Researcher: What surface does the binder cover on this target, a bacterial OsmC family protein? The binder is a minibinder of 67 residues.

Target sequence: MSTSTTDLARLNGIDMTALRRTIDRITADPREGQTTWSIRSVWKGGTRSDHHVESVAIGGRNIDRRFTIPIDEPRELCGTDEFANPQEYLMAALNACMMVGYSAVAGLMGITLTRLEVTTRGDIDLRGFLGIAPSVSAGYDRLSQEVRIAGSGTEEEFRRLHDIVRATSPNFFNLTRAIPVNSHLTIG

Starting binder: SEREARAAELAAQLSVAFDELVEARADYERAKAAGGRSNPREFRRLRRRFKSARRRVGELLWQLANV

Folding the sequences together gives this model.
Amino acid sequence: MSTSTTDLARLNGIDMTALRRTIDRITADPREGQTTWSIRSVWKGGTRSDHHVESVAIGGRNIDRRFTIPIDEPRELCGTDEFANPQEYLMAALNACMMVGYSAVAGLMGITLTRLEVTTRGDIDLRGFLGIAPSVSAGYDRLSQEVRIAGSGTEEEFRRLHDIVRATSPNFFNLTRAIPVNSHLTIG
Amino acid sequence: SEREARAAELAAQLSVAFDELVEARADYERAKAAGGRSNPREFRRLRRRFKSARRRVGELLWQLANV
Repeated sequence: MSTSTTDLARLNGIDMTALRRTIDRITADPREGQTTWSIRSVWKGGTRSDHHVESVAIGGRNIDRRFTIPIDEPRELCGTDEFANPQEYLMAALNACMMVGYSAVAGLMGITLTRLEVTTRGDIDLRGFLGIAPSVSAGYDRLSQEVRIAGSGTEEEFRRLHDIVRATSPNFFNLTRAIPVNSHLTIG
Repeated sequence: SEREARAAELAAQLSVAFDELVEARADYERAKAAGGRSNPREFRRLRRRFKSARRRVGELLWQLANV
């Protein structure tokens, strides 16, 4: 097996040889597919917060990652308007997760992408958040999404790709199903 | 279980299909870079092989996602 950089099968910016090896490894030992993600968030006053990536484990191996995500609100919502707000991060996390799926699965199918754009839209009525209208949901009643894609595949192949991504994207799953959240409060 | 046995079968077929796709794509891209019009019949054959391999992988990925 060649390991030359000119021999790497790289499609859509993804090393396809490495991806195939990862698939084979996880197929042979499911423990290799286990991942753990953790963020510790610290209030900075007002609507500001910083979110620190903590422990990350992939295949049972701890990975040292140091990222901080700053979050705020627009001035219209009593924020400083210095950083994107929670709704914007939620939608970006959904879109980005699906985009990794599109690029990787297209690569596995041997398809080169020339365009990939995902737009997600939703409406929130703040009366639900404020608790001042009993019949108004606190969050979205629905989200709508448009995916624009182009490349070397046929229309049928792109429709299949879209179906695969919707079936396997973690954040599509996370936003289309009720996920239990065990919340524990400590005061002091 | 029947689901687990089917998934294992699909994964094995997928491994073979990946190898075929890698070869078919490499042969097609090499012929395209060398000016495939100089042997049009062979170029069309390589393109068909590549597209068929691509379709097969896509079908297997879909089946596995829905097993």

Modeller: Its two helices cover a patch of helices and loops, with hydrophobic target residues such as L108, M109 and I164 near the charged R20, E157 and R160. Every structure and outcome here is computed, with no laboratory measurement behind it.

Researcher: Binder R54 touches target M109 and I111, hydrogen-bonds to the S152 backbone and salt-bridges to E157, while binder E59 grazes R160. What would you expect from R to L at position 54 with E to Y at 59?

Modeller: Expect weaker binding, likely. No reliable pose emerges. Leucine cannot make arginine's polar links, a plausible cause, though the edits are not separated.

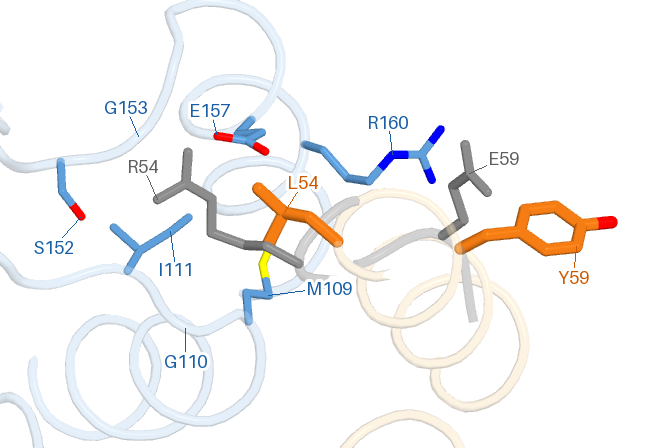
R to L at 54 and E to Y at 59 near target S152, E157 and R160, with old side chains gray, new ones orange and target residues blue. Each close-up shows one of several predicted models, with close polar atoms joined by dashes; some don't hold up in repeat predictions, and the text doesn't count them.

Researcher: Binder F18 rests on target R20 and L108, and R55 brushes E157 and R160. Does F to W at position 18, with R to Y at 54 and R to N at 55, help or harm?

Modeller: It harms predicted binding, and the placement is uncertain. Losing R54's salt bridge is again a suspect, among three edits.

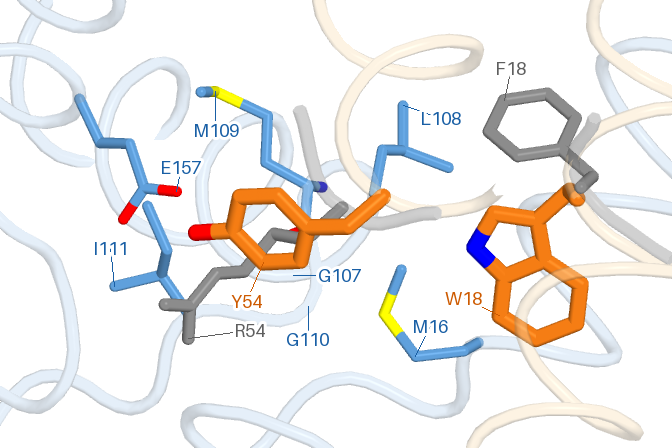
R to Y at 54 and F to W at 18 near target L108, M109 and E157.

Researcher: Binder R25 lies against target L11. What is the expected affinity change for R to E at position 25?

Modeller: None to speak of. E25 touches L8 instead. Elsewhere, gains such as binder F18 reaching I23 may offset losses such as D19's salt bridge to R20.

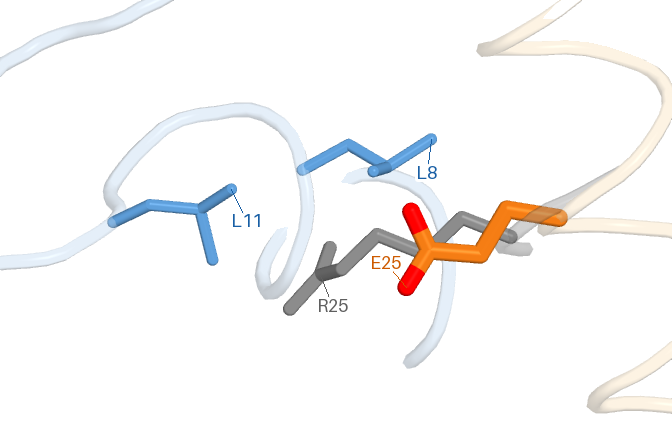
R to E at 25 beside target L8 and L11.

Researcher: Binder A11 hardly reaches target T27, and F18 sits on R20 and L108. How does A to R at position 11 with F to W at 18 rank against the template, our best design so far?

Modeller: Far above it in predicted binding, so this becomes the template. R11 reaches T27, and W18 keeps both contacts while hydrogen-bonding to the L108 backbone. Tryptophan has a ring NH that phenylalanine lacks, but either edit could contribute.

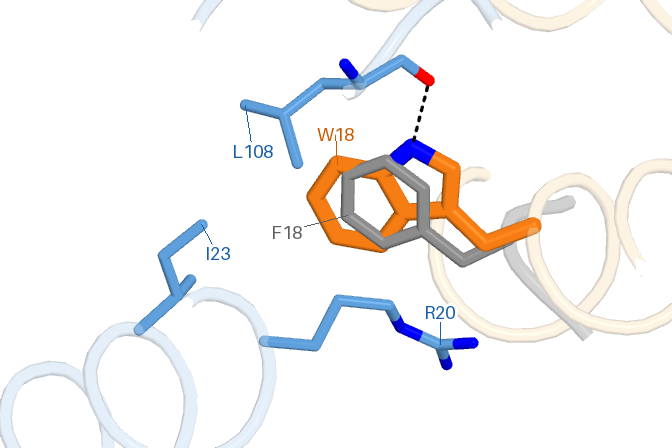
F to W at 18 beside target R20, I23 and L108.

Researcher: Binder R25 now contacts target L8 and L11. What happens with R to K at position 25?

Modeller: Predicted binding gets weaker. K25 only skims L8, L11 and G110, and binder L21 and E29 lose their hold on M109 and L8. The charge is unchanged, so side-chain shape probably matters.

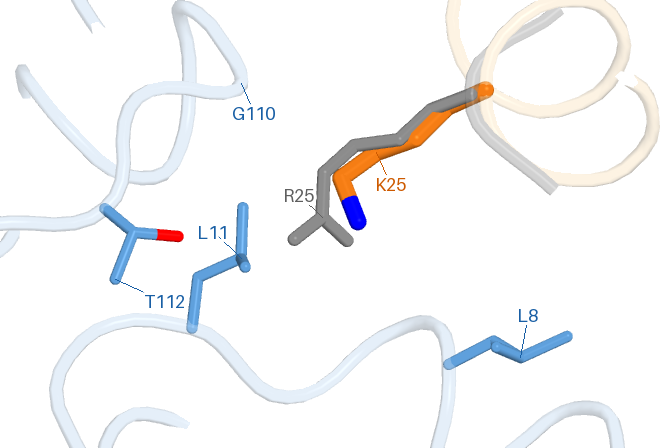
R to K at 25 near target L8, L11 and G110.

Researcher: Binder S15 grazes target R20, and D19 salt-bridges to it. Which way does binding move with S to R at position 15 and D to S at 19?

Modeller: Sharply downward in the prediction, with no dependable pose. Adding a positive charge beside R20 while removing its acidic partner probably makes that spot repulsive.

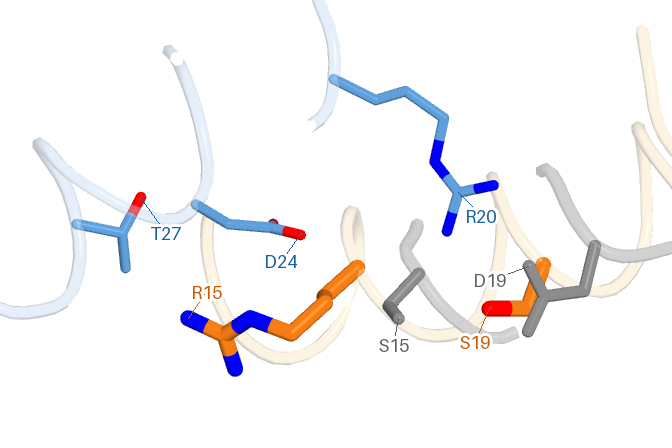
S to R at 15 and D to S at 19 near target R20, D24 and T27.

Researcher: Binder L61 leans on target L108. What would you expect from L to F at position 61?

Modeller: Expect much weaker binding. The model cannot place this variant with confidence. Phenylalanine is also hydrophobic, so its larger, rigid ring may simply not fit.

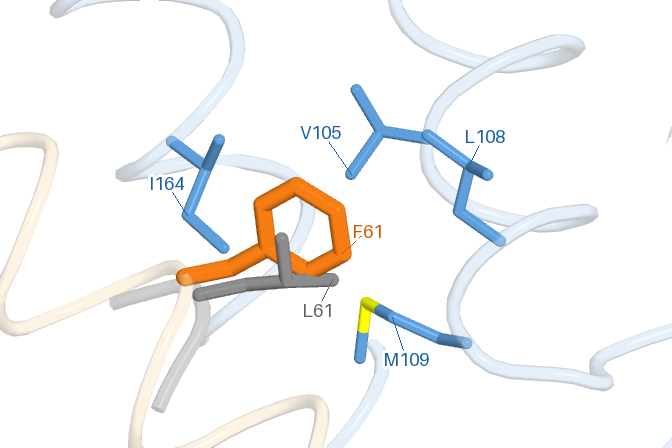
L to F at 61 near target L108, M109 and I164.

Researcher: Binder E29 touches target L8, A33 touches M1, and R55 brushes E157 and R160. Does E to Q at position 29, with A to L at 33 and R to K at 55, help or harm?

Modeller: It harms predicted binding badly. Q29 and L33 make no lasting contact, while K55 remains marginal. Releasing the target's N-terminal stretch may contribute, but no single edit can be blamed.

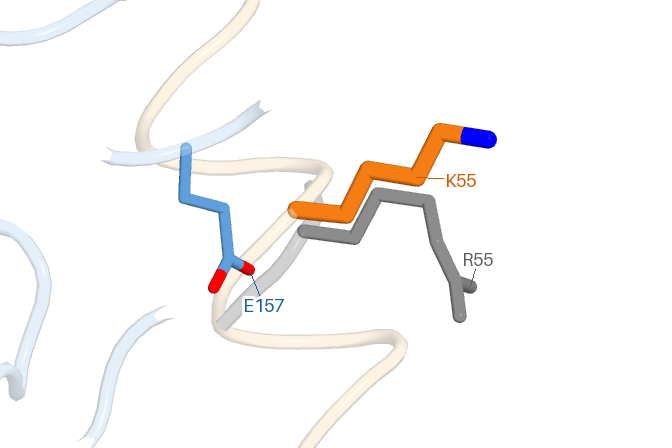
R to K at 55 near target E157.

Researcher: Binder A33 touches target M1, R54 holds I111, S152 and E157, and G58 skims M109, R160 and I164. What affinity change is expected from A to L at position 33, R to Q at 54 and G to P at 58?

Modeller: A large predicted decrease, without a trustworthy pose. Glutamine cannot form the salt bridge and proline tends to disrupt helices, so either could be responsible.

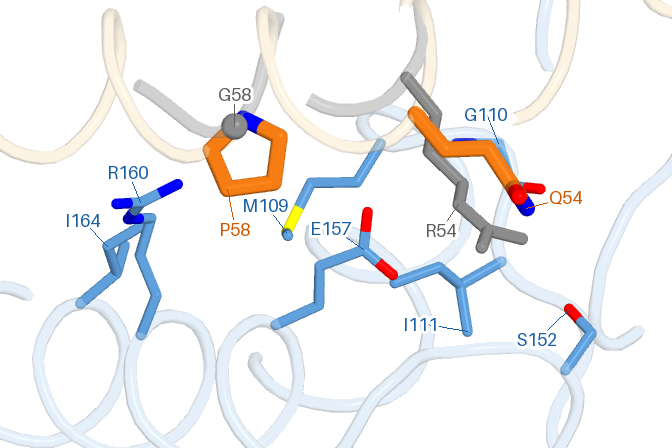
R to Q at 54 and G to P at 58 near target S152, E157 and R160.

Researcher: Binder R25 and E29 both contact target L8, and R25 also contacts L11. Where does R to D at position 25 with E to D at 29 rank?

Modeller: Far below the template in predicted binding. D25 keeps only L8, D29 grazes T5, and the binder shifts, losing its W18 and D19 contacts with R20 and L21's with M109. Glutamate at 25 is tolerated in the starting design, so short reach seems likelier than charge alone.

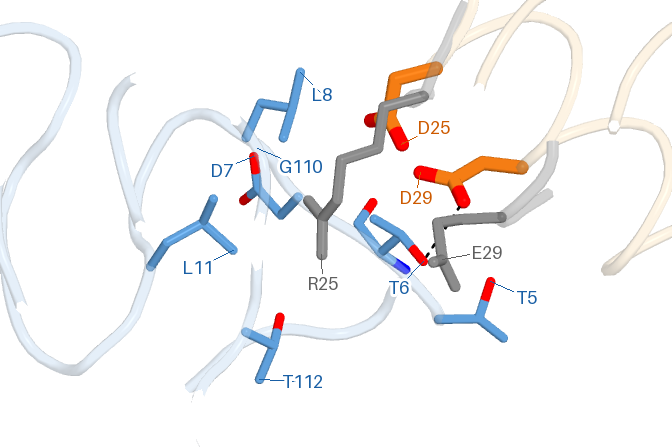
R to D at 25 and E to D at 29 near target T5, L8 and L11.

Researcher: Binder A65 sits against target I164. What happens with A to V at position 65?

Modeller: Predicted binding improves, and this becomes the template. V65 meets T168 and binder W62 gains D163, although L61 leaves L108. Valine's extra methyl groups probably cover this stretch of target helix better.

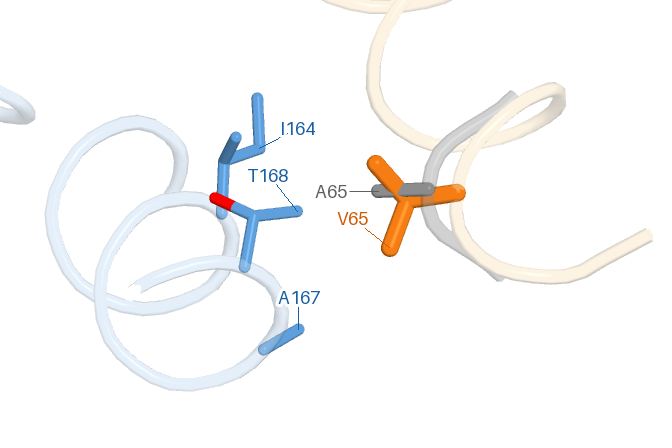
A to V at 65 beside target I164, A167 and T168.

Researcher: Binder E59 grazes target R160, and V65 rests on T168. Which way does binding move with E to K at position 59 and V to E at 65?

Modeller: Steeply downward in the model, which finds no convincing pose. Lysine may repel R160, and glutamate may suit the largely nonpolar surface around 65 poorly.

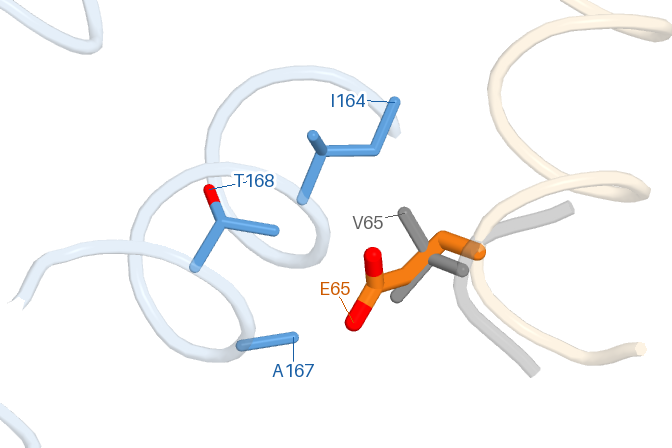
V to E at 65 near target I164, A167 and T168.

Researcher: Binder V22 skims target L8 and R20, E29 currently has no stable contact, and W62 covers R160, D163 and I164. What would you expect from V to F at position 22, E to L at 29 and W to E at 62?

Modeller: Expect roughly unchanged binding, so the template stays. F22 nestles against M16, R20 and L108, L29 touches L8, and E62 salt-bridges to R160. However, E62 also approaches the like-charged D163, which may cancel the gains.

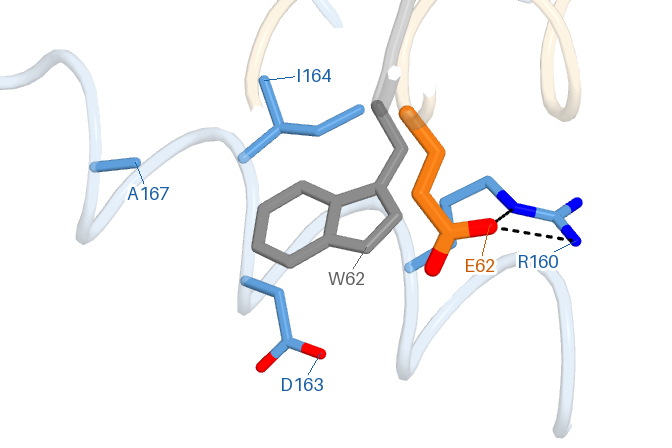
W to E at 62 near target R160, D163 and I164.

Researcher: Binder R11 touches target T27, while W18 contacts R20 and L108 and bonds to the L108 backbone. Does R to H at position 11 with W to F at 18 help or harm?

Modeller: It harms predicted binding greatly. H11 and F18 keep the packing, but the hydrogen bond disappears. That points toward tryptophan's NH, although position 11 changes too.

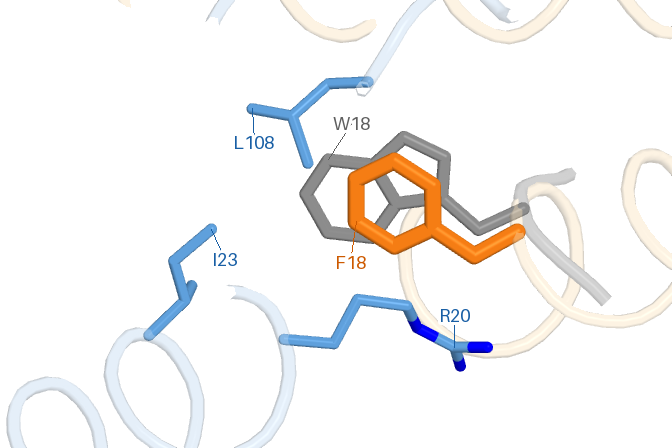
W to F at 18 beside target R20, I23 and L108.

Researcher: Binder V22 skims target L8 and R20, K51 brushes E157, and W62 covers R160, D163 and I164. What affinity change is expected from V to F at position 22, K to L at 51 and W to E at 62?

Modeller: A predicted increase, making this the template. F22 again meets M16, R20 and L108, and E62 pairs with R160, now without crowding D163. Binder S15, R25 and G58 gain hydrogen bonds involving backbone atoms. Compared with the earlier F22 and E62 variant, this one keeps E29 and adds L51. L51 makes no steady contact, so any benefit from it is presumably indirect.

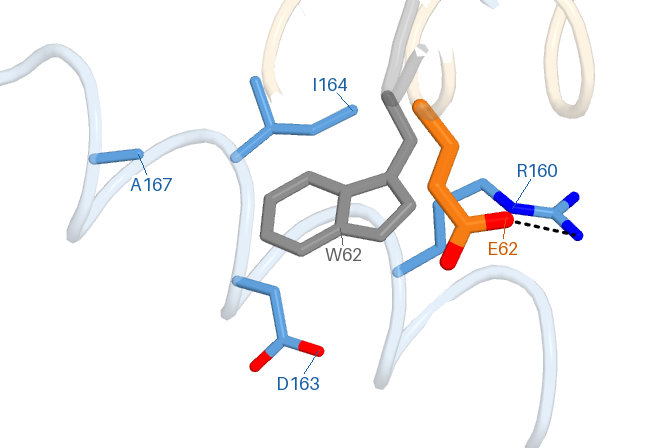
W to E at 62 beside target R160, D163 and I164.

Researcher: Binder L61 now only grazes target M109 and I164. Where does L to D at position 61 rank?

Modeller: Far below the template in predicted binding, with no settled pose. Even with light contact, this hydrophobic setting probably makes a charge costly.

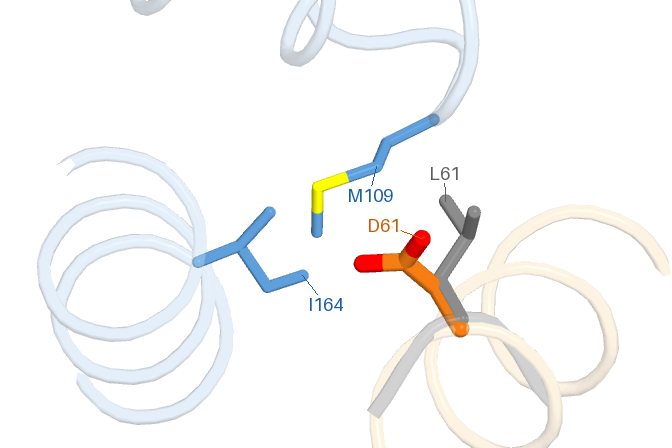
L to D at 61 near target M109 and I164.

Researcher: The backbone of binder G58 hydrogen-bonds to target R160. What happens with G to V at position 58?

Modeller: Predicted binding gets weaker. V58 presses on M109 and R160, and binder R54 and L61 gain packing, but the hydrogen bond is gone. Glycine probably leaves R160 room to reach the backbone.

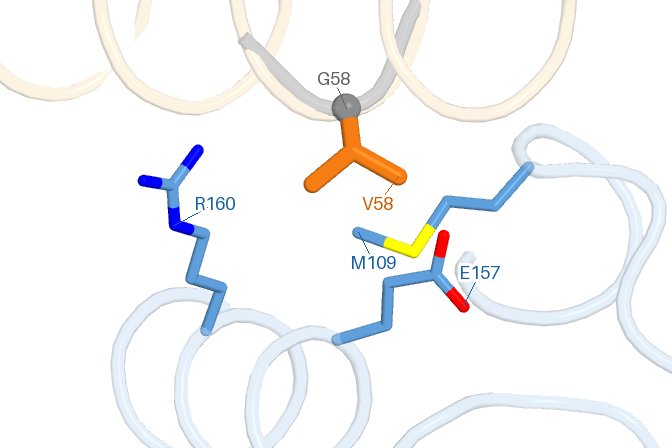
G to V at 58 near target M109, E157 and R160.

Researcher: Which design is best overall?

Modeller: The one carrying R11, W18, F22, L51, E62 and V65. It has a confidently modelled interface and far better predicted binding than the start.

Final binder: SEREARAAELRAQLSVAWDELFEARADYERAKAAGGRSNPREFRRLRRRFLSARRRVGELLEQLVNV

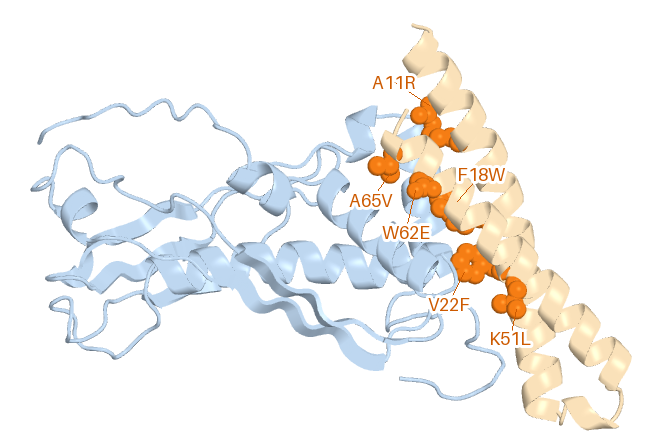
The whole final complex, with the target pale blue, the binder pale orange and side chains that differ from the start as orange spheres.

Researcher: What does this target want from a binder?

Modeller: On the binder's first helix, the predictions favor aromatics against target R20 and L108: tryptophan at 18, which also bonds to the backbone, and phenylalanine at 22. They favor acidic D19 opposite R20, L21 against M109, and long side chains at 25 and 29 by L8. On the second helix, they favor R54 for E157 and S152, glycine at 58, E62 paired with R160 but clear of D163, leucine at 61 and valine at 65. Several of these preferences rest on combined edits. They disfavor positive charges facing R20 or R160, replacing R54, bulk at 58, a ring at 61, and acids at 61 or 65.